Side-chain swaps in a minibinder against a polyketide cyclase

The binder covered a surface of an Actinomycetes polyketide cyclase made up of a largely nonpolar helical stretch and a neighbouring strand and loop carrying arginines. It was a helical protein of 73 residues, and it met this surface with its first and third helices. All structures and changes in binding described here were predicted by computation, not measured.

Target sequence: MIEVQREVITSADPRSAFDYLADFTTTEQWDAGSIRTVRIRGNGDIGTHYANSAKFAGRTRDVDYEVIALTPGSSIELRGSTSALMAHDIITVEPHPSGSAVTYRVEFTFRGWLRYAEPILRRTMSNRADHSAAGLRRELARLQA

Starting binder sequence: DAEEAFQLYYDLLRDFEAQTPPGPFGPAVRRQYDNLIRQLRRFLDRGSADDREVDRFLRDFSRFIRDFFRNQQ

Backbone model:
Amino acid sequence: MIEVQREVITSADPRSAFDYLADFTTTEQWDAGSIRTVRIRGNGDIGTHYANSAKFAGRTRDVDYEVIALTPGSSIELRGSTSALMAHDIITVEPHPSGSAVTYRVEFTFRGWLRYAEPILRRTMSNRADHSAAGLRRELARLQA
Amino acid sequence: DAEEAFQLYYDLLRDFEAQTPPGPFGPAVRRQYDNLIRQLRRFLDRGSADDREVDRFLRDFSRFIRDFFRNQQ
């Protein structure tokens, strides 16, 4: 299993930050490599599905994400899967003296012999996480404008 | 599914090489990389690999990883 996590401190208030991020279609704006994210089923509650198209390792890949946990105002978790891997995305928003502390965490689980690619994949995922944190920081700052 | 795994390995290796400075890719490590790419191209062209071919690829891949990261020190 590969884990990456980044924290972003923003002046946006927790409610505004959470409402923005709980709409997973916003990954088009802040998540590195994401090209398009559309809600295909549900209203944002547990069981909602999004179709995501994202560039990863030089190739566009499609992933179906399902909302699997939701604590309104605080956290949302999604599971993305293909035949070869599962992604678990965890977004949390906490109050902070400067506004909000937003944590973006992704856990990848690989099946079969793909797990041997972990050393290279960890590097790719770390680089993406840095770019996604920069995107998060940028887009959350716009909520105050 | 096996073809998806071959494609992912191929894409990851190509991206890794493209993002790596030239220094760590000396002649020996370059030959290991080229060998891995050659095996994956063959697997993707056929859409398959048998267990012995996968085992060989994984051994060659592991050796490449060890040699590459040893050269980073």

At the start, binder A5, F6, Y9, V54, F57 and L58 surrounded target W113. Binder D11 formed salt bridges with target R59 and R61, while binder F16 and F61 lay against target I120. Each design was made from the current lead, initially this starting binder, and compared with it.

The first design, D1L+A2W, lowered predicted binding. Position 1 lost its faint contact with target S83, and W2 only grazed target W113. Binder L8 also left target F56, and binder V54 left target W113, so the added nonpolar bulk appeared to bring little in return.

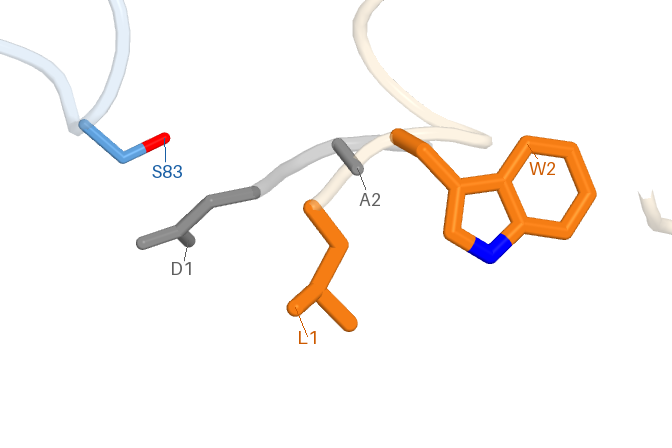
D1L+A2W near target S83, with old side chains in gray, new ones in orange and target residues in blue. Throughout, dashed lines are the polar contacts of just the one model drawn; the discussion ignores those that don't recur across predictions.

With the current lead as the baseline, Q7M+D15G sharply lowered predicted affinity. Binder Q7 had rested against target R59, and D15 against target A57. The new complex could not be modelled reliably, so contacts offered no explanation, although glycine generally destabilizes a helix.

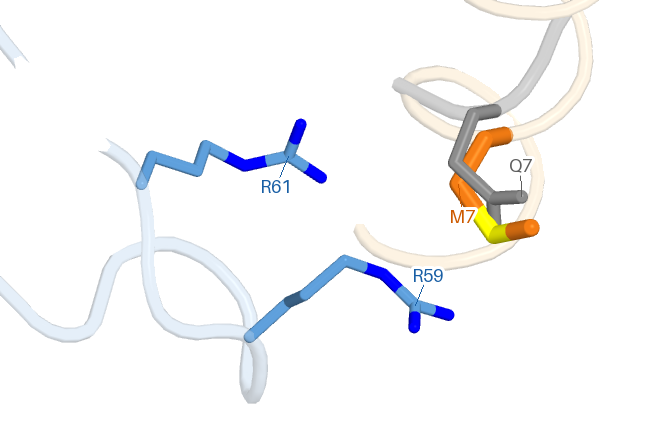
Q7M beside target R59 and R61.

With A5Q+Y9L, computed binding came out stronger, and this design became the current lead. Like the alanine, Q5 touched target W113; it lost target L114 but added a hydrogen bond to the W113 backbone. L9 gave up the tyrosine's backbone hydrogen bonds and its contact with target A117 while staying against W113 and L114. Binder L12 and F69 also reached target I120, suggesting a closer fit along the target helix.

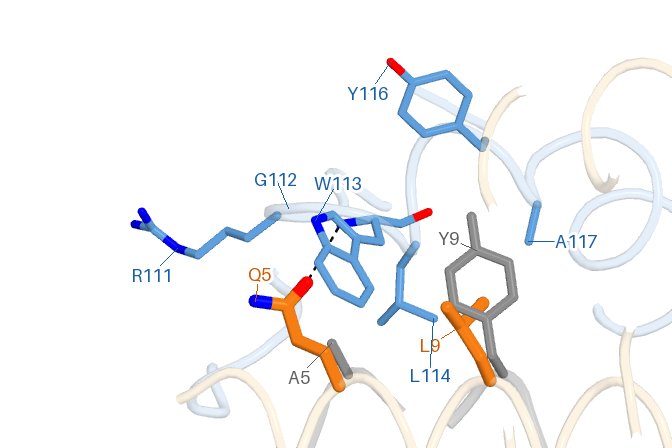
A5Q+Y9L with target R111, G112, W113, L114, Y116 and A117.

In this binder, S62R did not appreciably alter predicted binding. The arginine lay against target Y116, which the serine had only brushed, but the extra contact did not earn it a place in the lead.

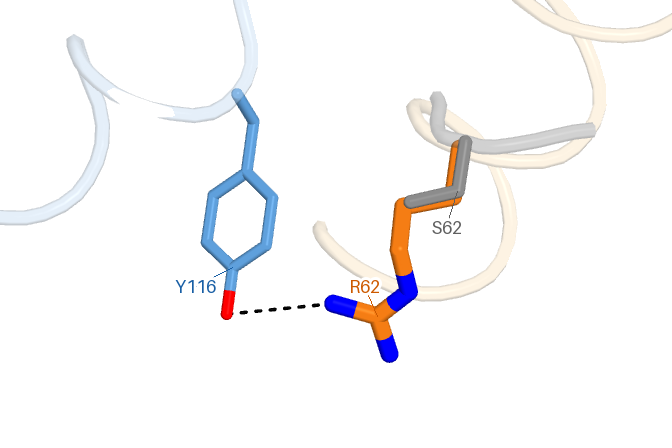
S62R beside target Y116.

Here D11W lowered modelled binding. The tryptophan still touched target R59 but could not replace the aspartate's salt bridges to target R59 and R61. Charge therefore seemed more useful than bulk at this position.

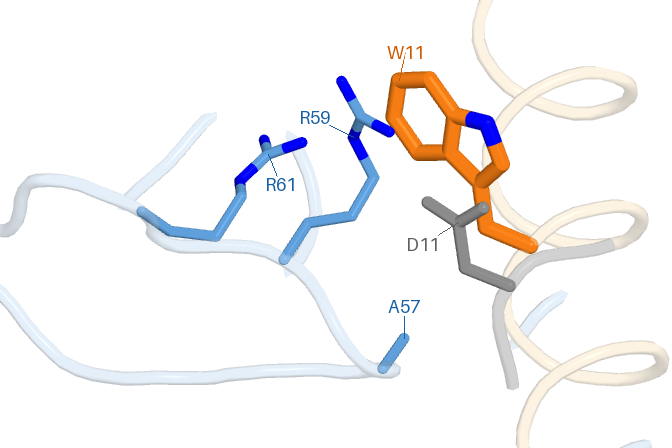
D11W with target A57, R59 and R61.

Relative to the current lead, V54A+F69Q reduced predicted affinity. A54 still reached target W113, whereas Q69 only skimmed target P119 and lost the phenylalanine's contact with target I120. Binder L12 and I65 also left I120, though L13 moved onto it. Poorer coverage of this nonpolar patch was a plausible cause, but the swaps were not tested separately.

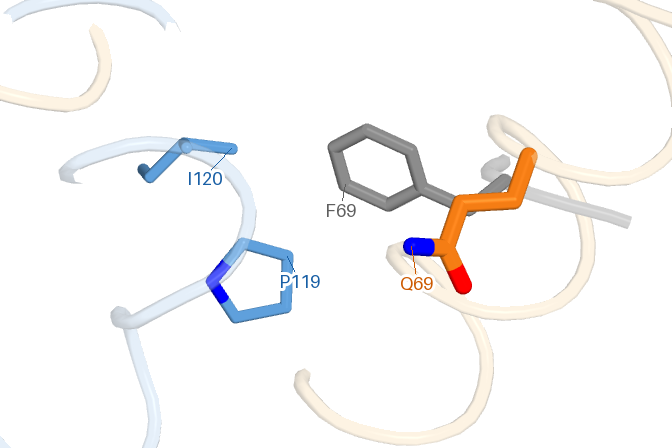
F69Q near target P119 and I120.

With L13F+P21Y, predicted binding came out far weaker. F13 made fuller contact with target I120 than the leucine had, and position 21 stayed clear of the target. Meanwhile binder Q5 lost its hydrogen bond to the target W113 backbone, L8 left target L114 and L12 left I120, as though the first helix had been displaced.

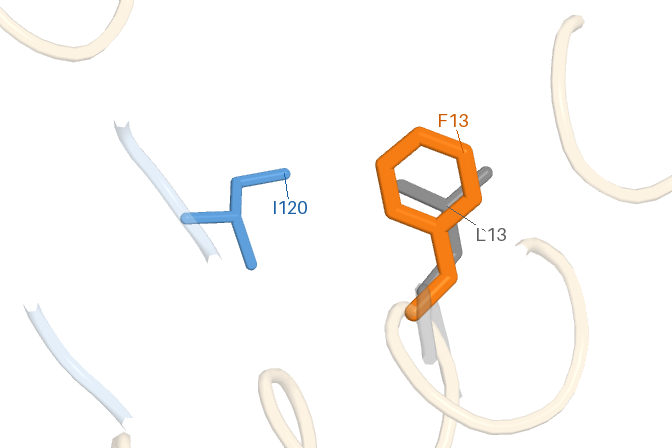
L13F beside target I120.

In the next design, F61I left computed binding essentially unaltered and was not retained. The phenylalanine had covered target Y116, A117 and I120, while the isoleucine only brushed the first two. Binder F57 regained contact with target W113, which may have compensated.

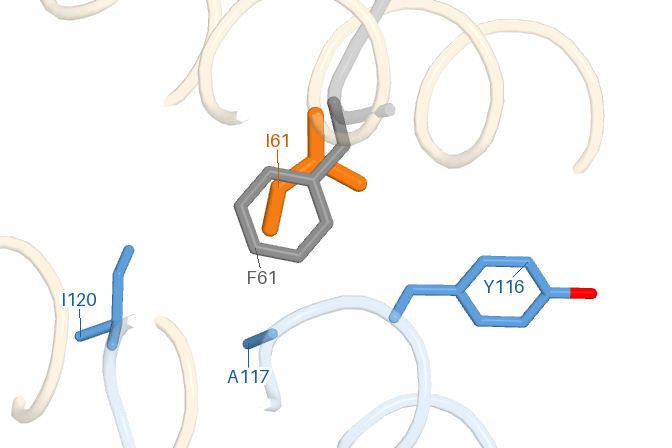
F61I with target Y116, A117 and I120.

Here E4Y+L58Y lowered predicted binding. Position 4 traded a hydrogen bond to target S83 for contact with target A84. Y58 kept the leucine's contact with target Y116 but not with W113, and binder L12 shifted from target I120 toward F56 and A57. Either tyrosine could have been responsible.

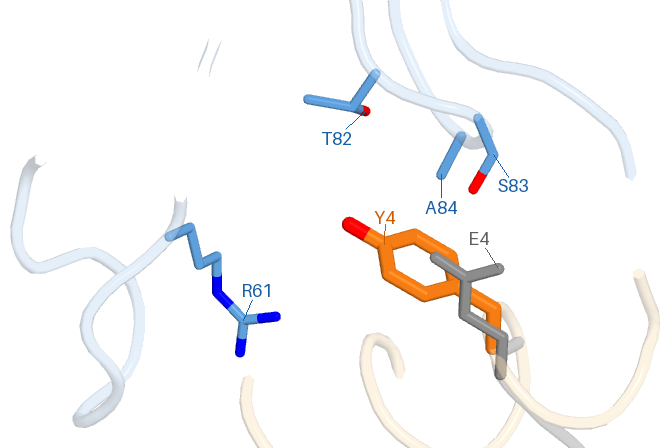
E4Y with target R61, T82, S83 and A84.

With the current lead as the baseline, L8E+Y33L raised predicted affinity, and both swaps were carried forward. E8 preserved the leucine's contact with target L114 and added salt bridges to target R59 and R61, while binder D11 gave up its bridge to R61. Glutamate seemed well suited to this boundary between nonpolar and positive surfaces. Position 33, in the second helix, had no stable target contact either way, though an indirect contribution remained possible.

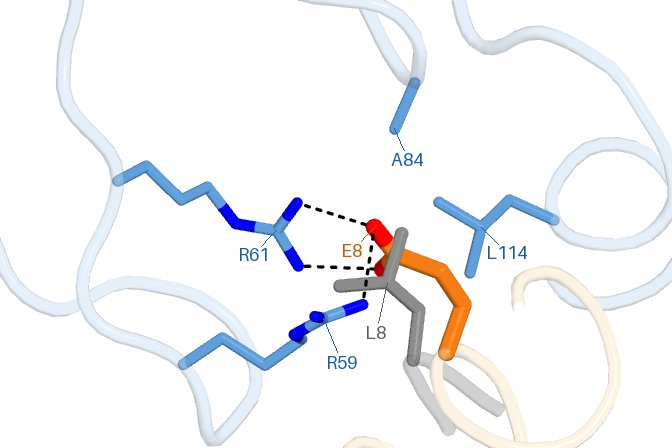
L8E with target R59, R61, A84 and L114.

With E8D+L13F, modelled binding came out much weaker. The shorter D8 kept the salt bridges and the contact with target L114, but neither it nor binder D11 still lay against the target R59 side chain. F13 again pressed on target I120. Both designs containing F13 had fared very poorly, which cast suspicion on it without isolating it from its partner swaps.

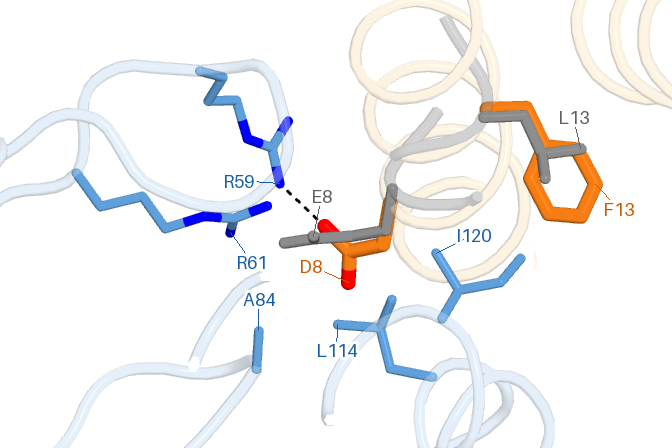
E8D+L13F with target R59, R61, A84, L114 and I120.

In this binder, L58F boosted predicted binding and joined the current lead. The leucine had by then been touching only target Y116, whereas the phenylalanine spanned both Y116 and W113. Binder V54 and F57 withdrew from W113, so a ring bridging the two target aromatics apparently outweighed those losses. The earlier Y58 had not made this bridge.

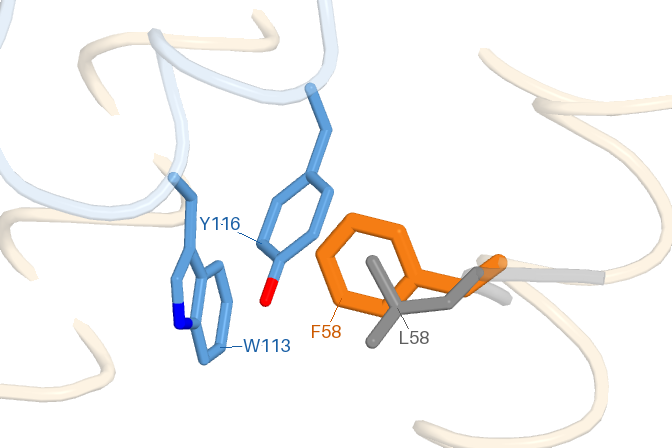
L58F with target W113 and Y116.

Here Q72E kept computed binding about level and was not adopted. A hydrogen bond to target R123 became a salt bridge, and binder F16 gained contact with the same arginine. Near the binder's terminus, exposure to water may have limited the value of the charge pair.

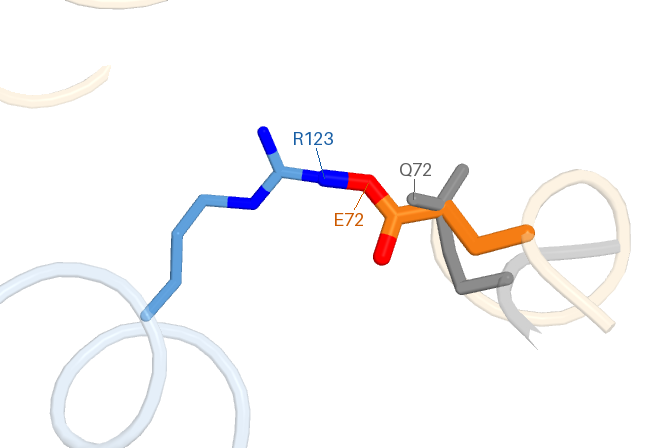
Q72E beside target R123.

Against the current lead, Q7E+I65M held predicted affinity near baseline, and the lead stood. Position 7 made only marginal contact with target R59 as either residue. M65 extended the isoleucine's contact with target P119 to A117 and I120, but binder L9 left target L114 and binder F61 left target Y116, possibly cancelling the gain.

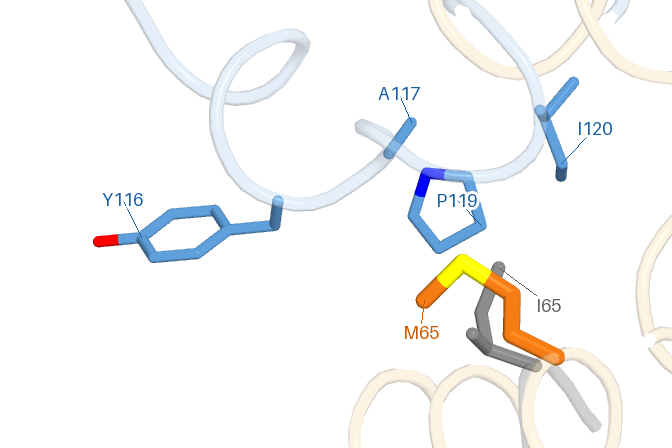
I65M with target Y116, A117, P119 and I120.

With Q5I, predicted binding came out far weaker. The isoleucine still touched target W113, but its side chain could not hydrogen bond to that residue's backbone. Binder F6 also lost W113, and E8 and L9 lost target L114. This single swap suggested that the glutamine held the surrounding part of the first helix in place.

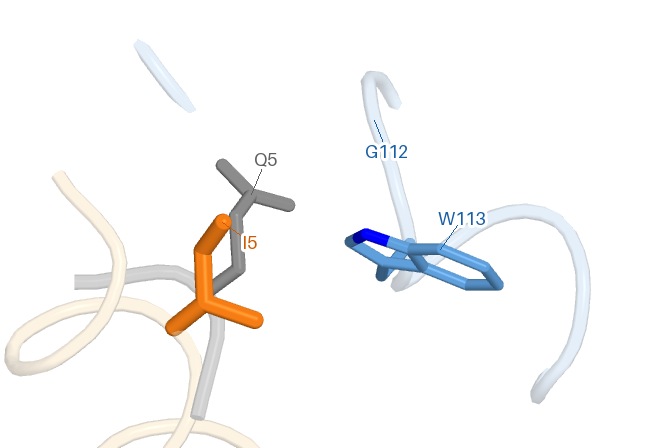
Q5I with target G112 and W113.

In this binder, A2M+I65Q boosted modelled binding, and both swaps were kept. M2 settled against target W113, which the alanine had scarcely reached. Q65 retained contact with target P119, added I120 and hydrogen bonded to the backbone of target Y116. At target R123, binder F16 gained contact as F68 lost it. Either swap, or both, could have supplied the gain.

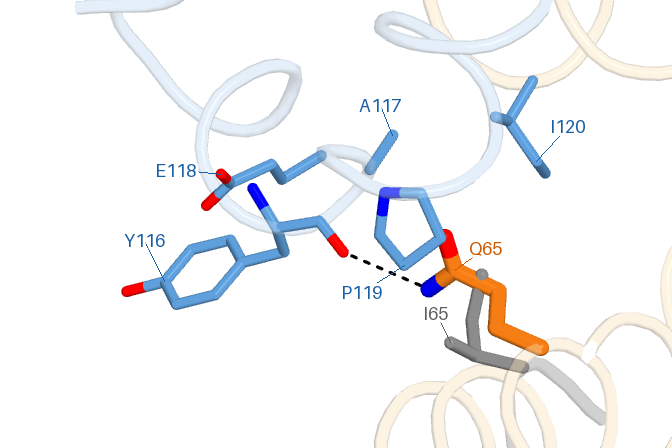
I65Q with target Y116, A117, E118, P119 and I120.

This last design was the best overall, carrying A2M+A5Q+L8E+Y9L+Y33L+L58F+I65Q. It was predicted to bind far better than the starting binder, with a confidently modelled interface.

Final binder sequence: DMEEQFQELYDLLRDFEAQTPPGPFGPAVRRQLDNLIRQLRRFLDRGSADDREVDRFFRDFSRFQRDFFRNQQ

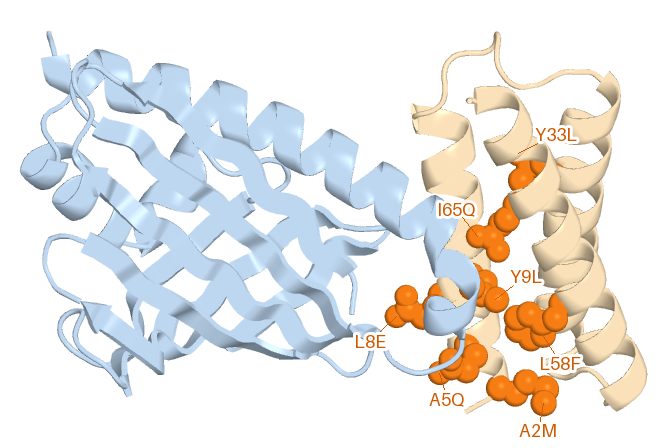
The final complex, with the target in pale blue, the binder in pale orange and side chains differing from the start as orange spheres.

Overall, the predictions favored nonpolar coverage of the target helix, held in place by polar contacts. Binder M2, F6, L9 and F58 enclosed target W113, with F58 also reaching target Y116. Binder L12, F16, F61 and F69 covered the patch around target I120, although position 61 tolerated isoleucine. Glutamines at binder positions 5 and 65 hydrogen bonded to the target backbone at W113 and Y116, with the firmer evidence for Q5. Target R59 and R61 called for acidic partners, supplied by binder E8 and D11, with E4 also pairing with R59.

The predictions most clearly disfavored nonpolar replacements for binder Q5 and D11. Paired swaps gave less certain warnings against phenylalanine at position 13, aspartate at 8, glycine at 15, glutamine at 69 and tyrosine at 4 or 58. Added charges at binder positions 62 and 72 brought no clear predicted benefit.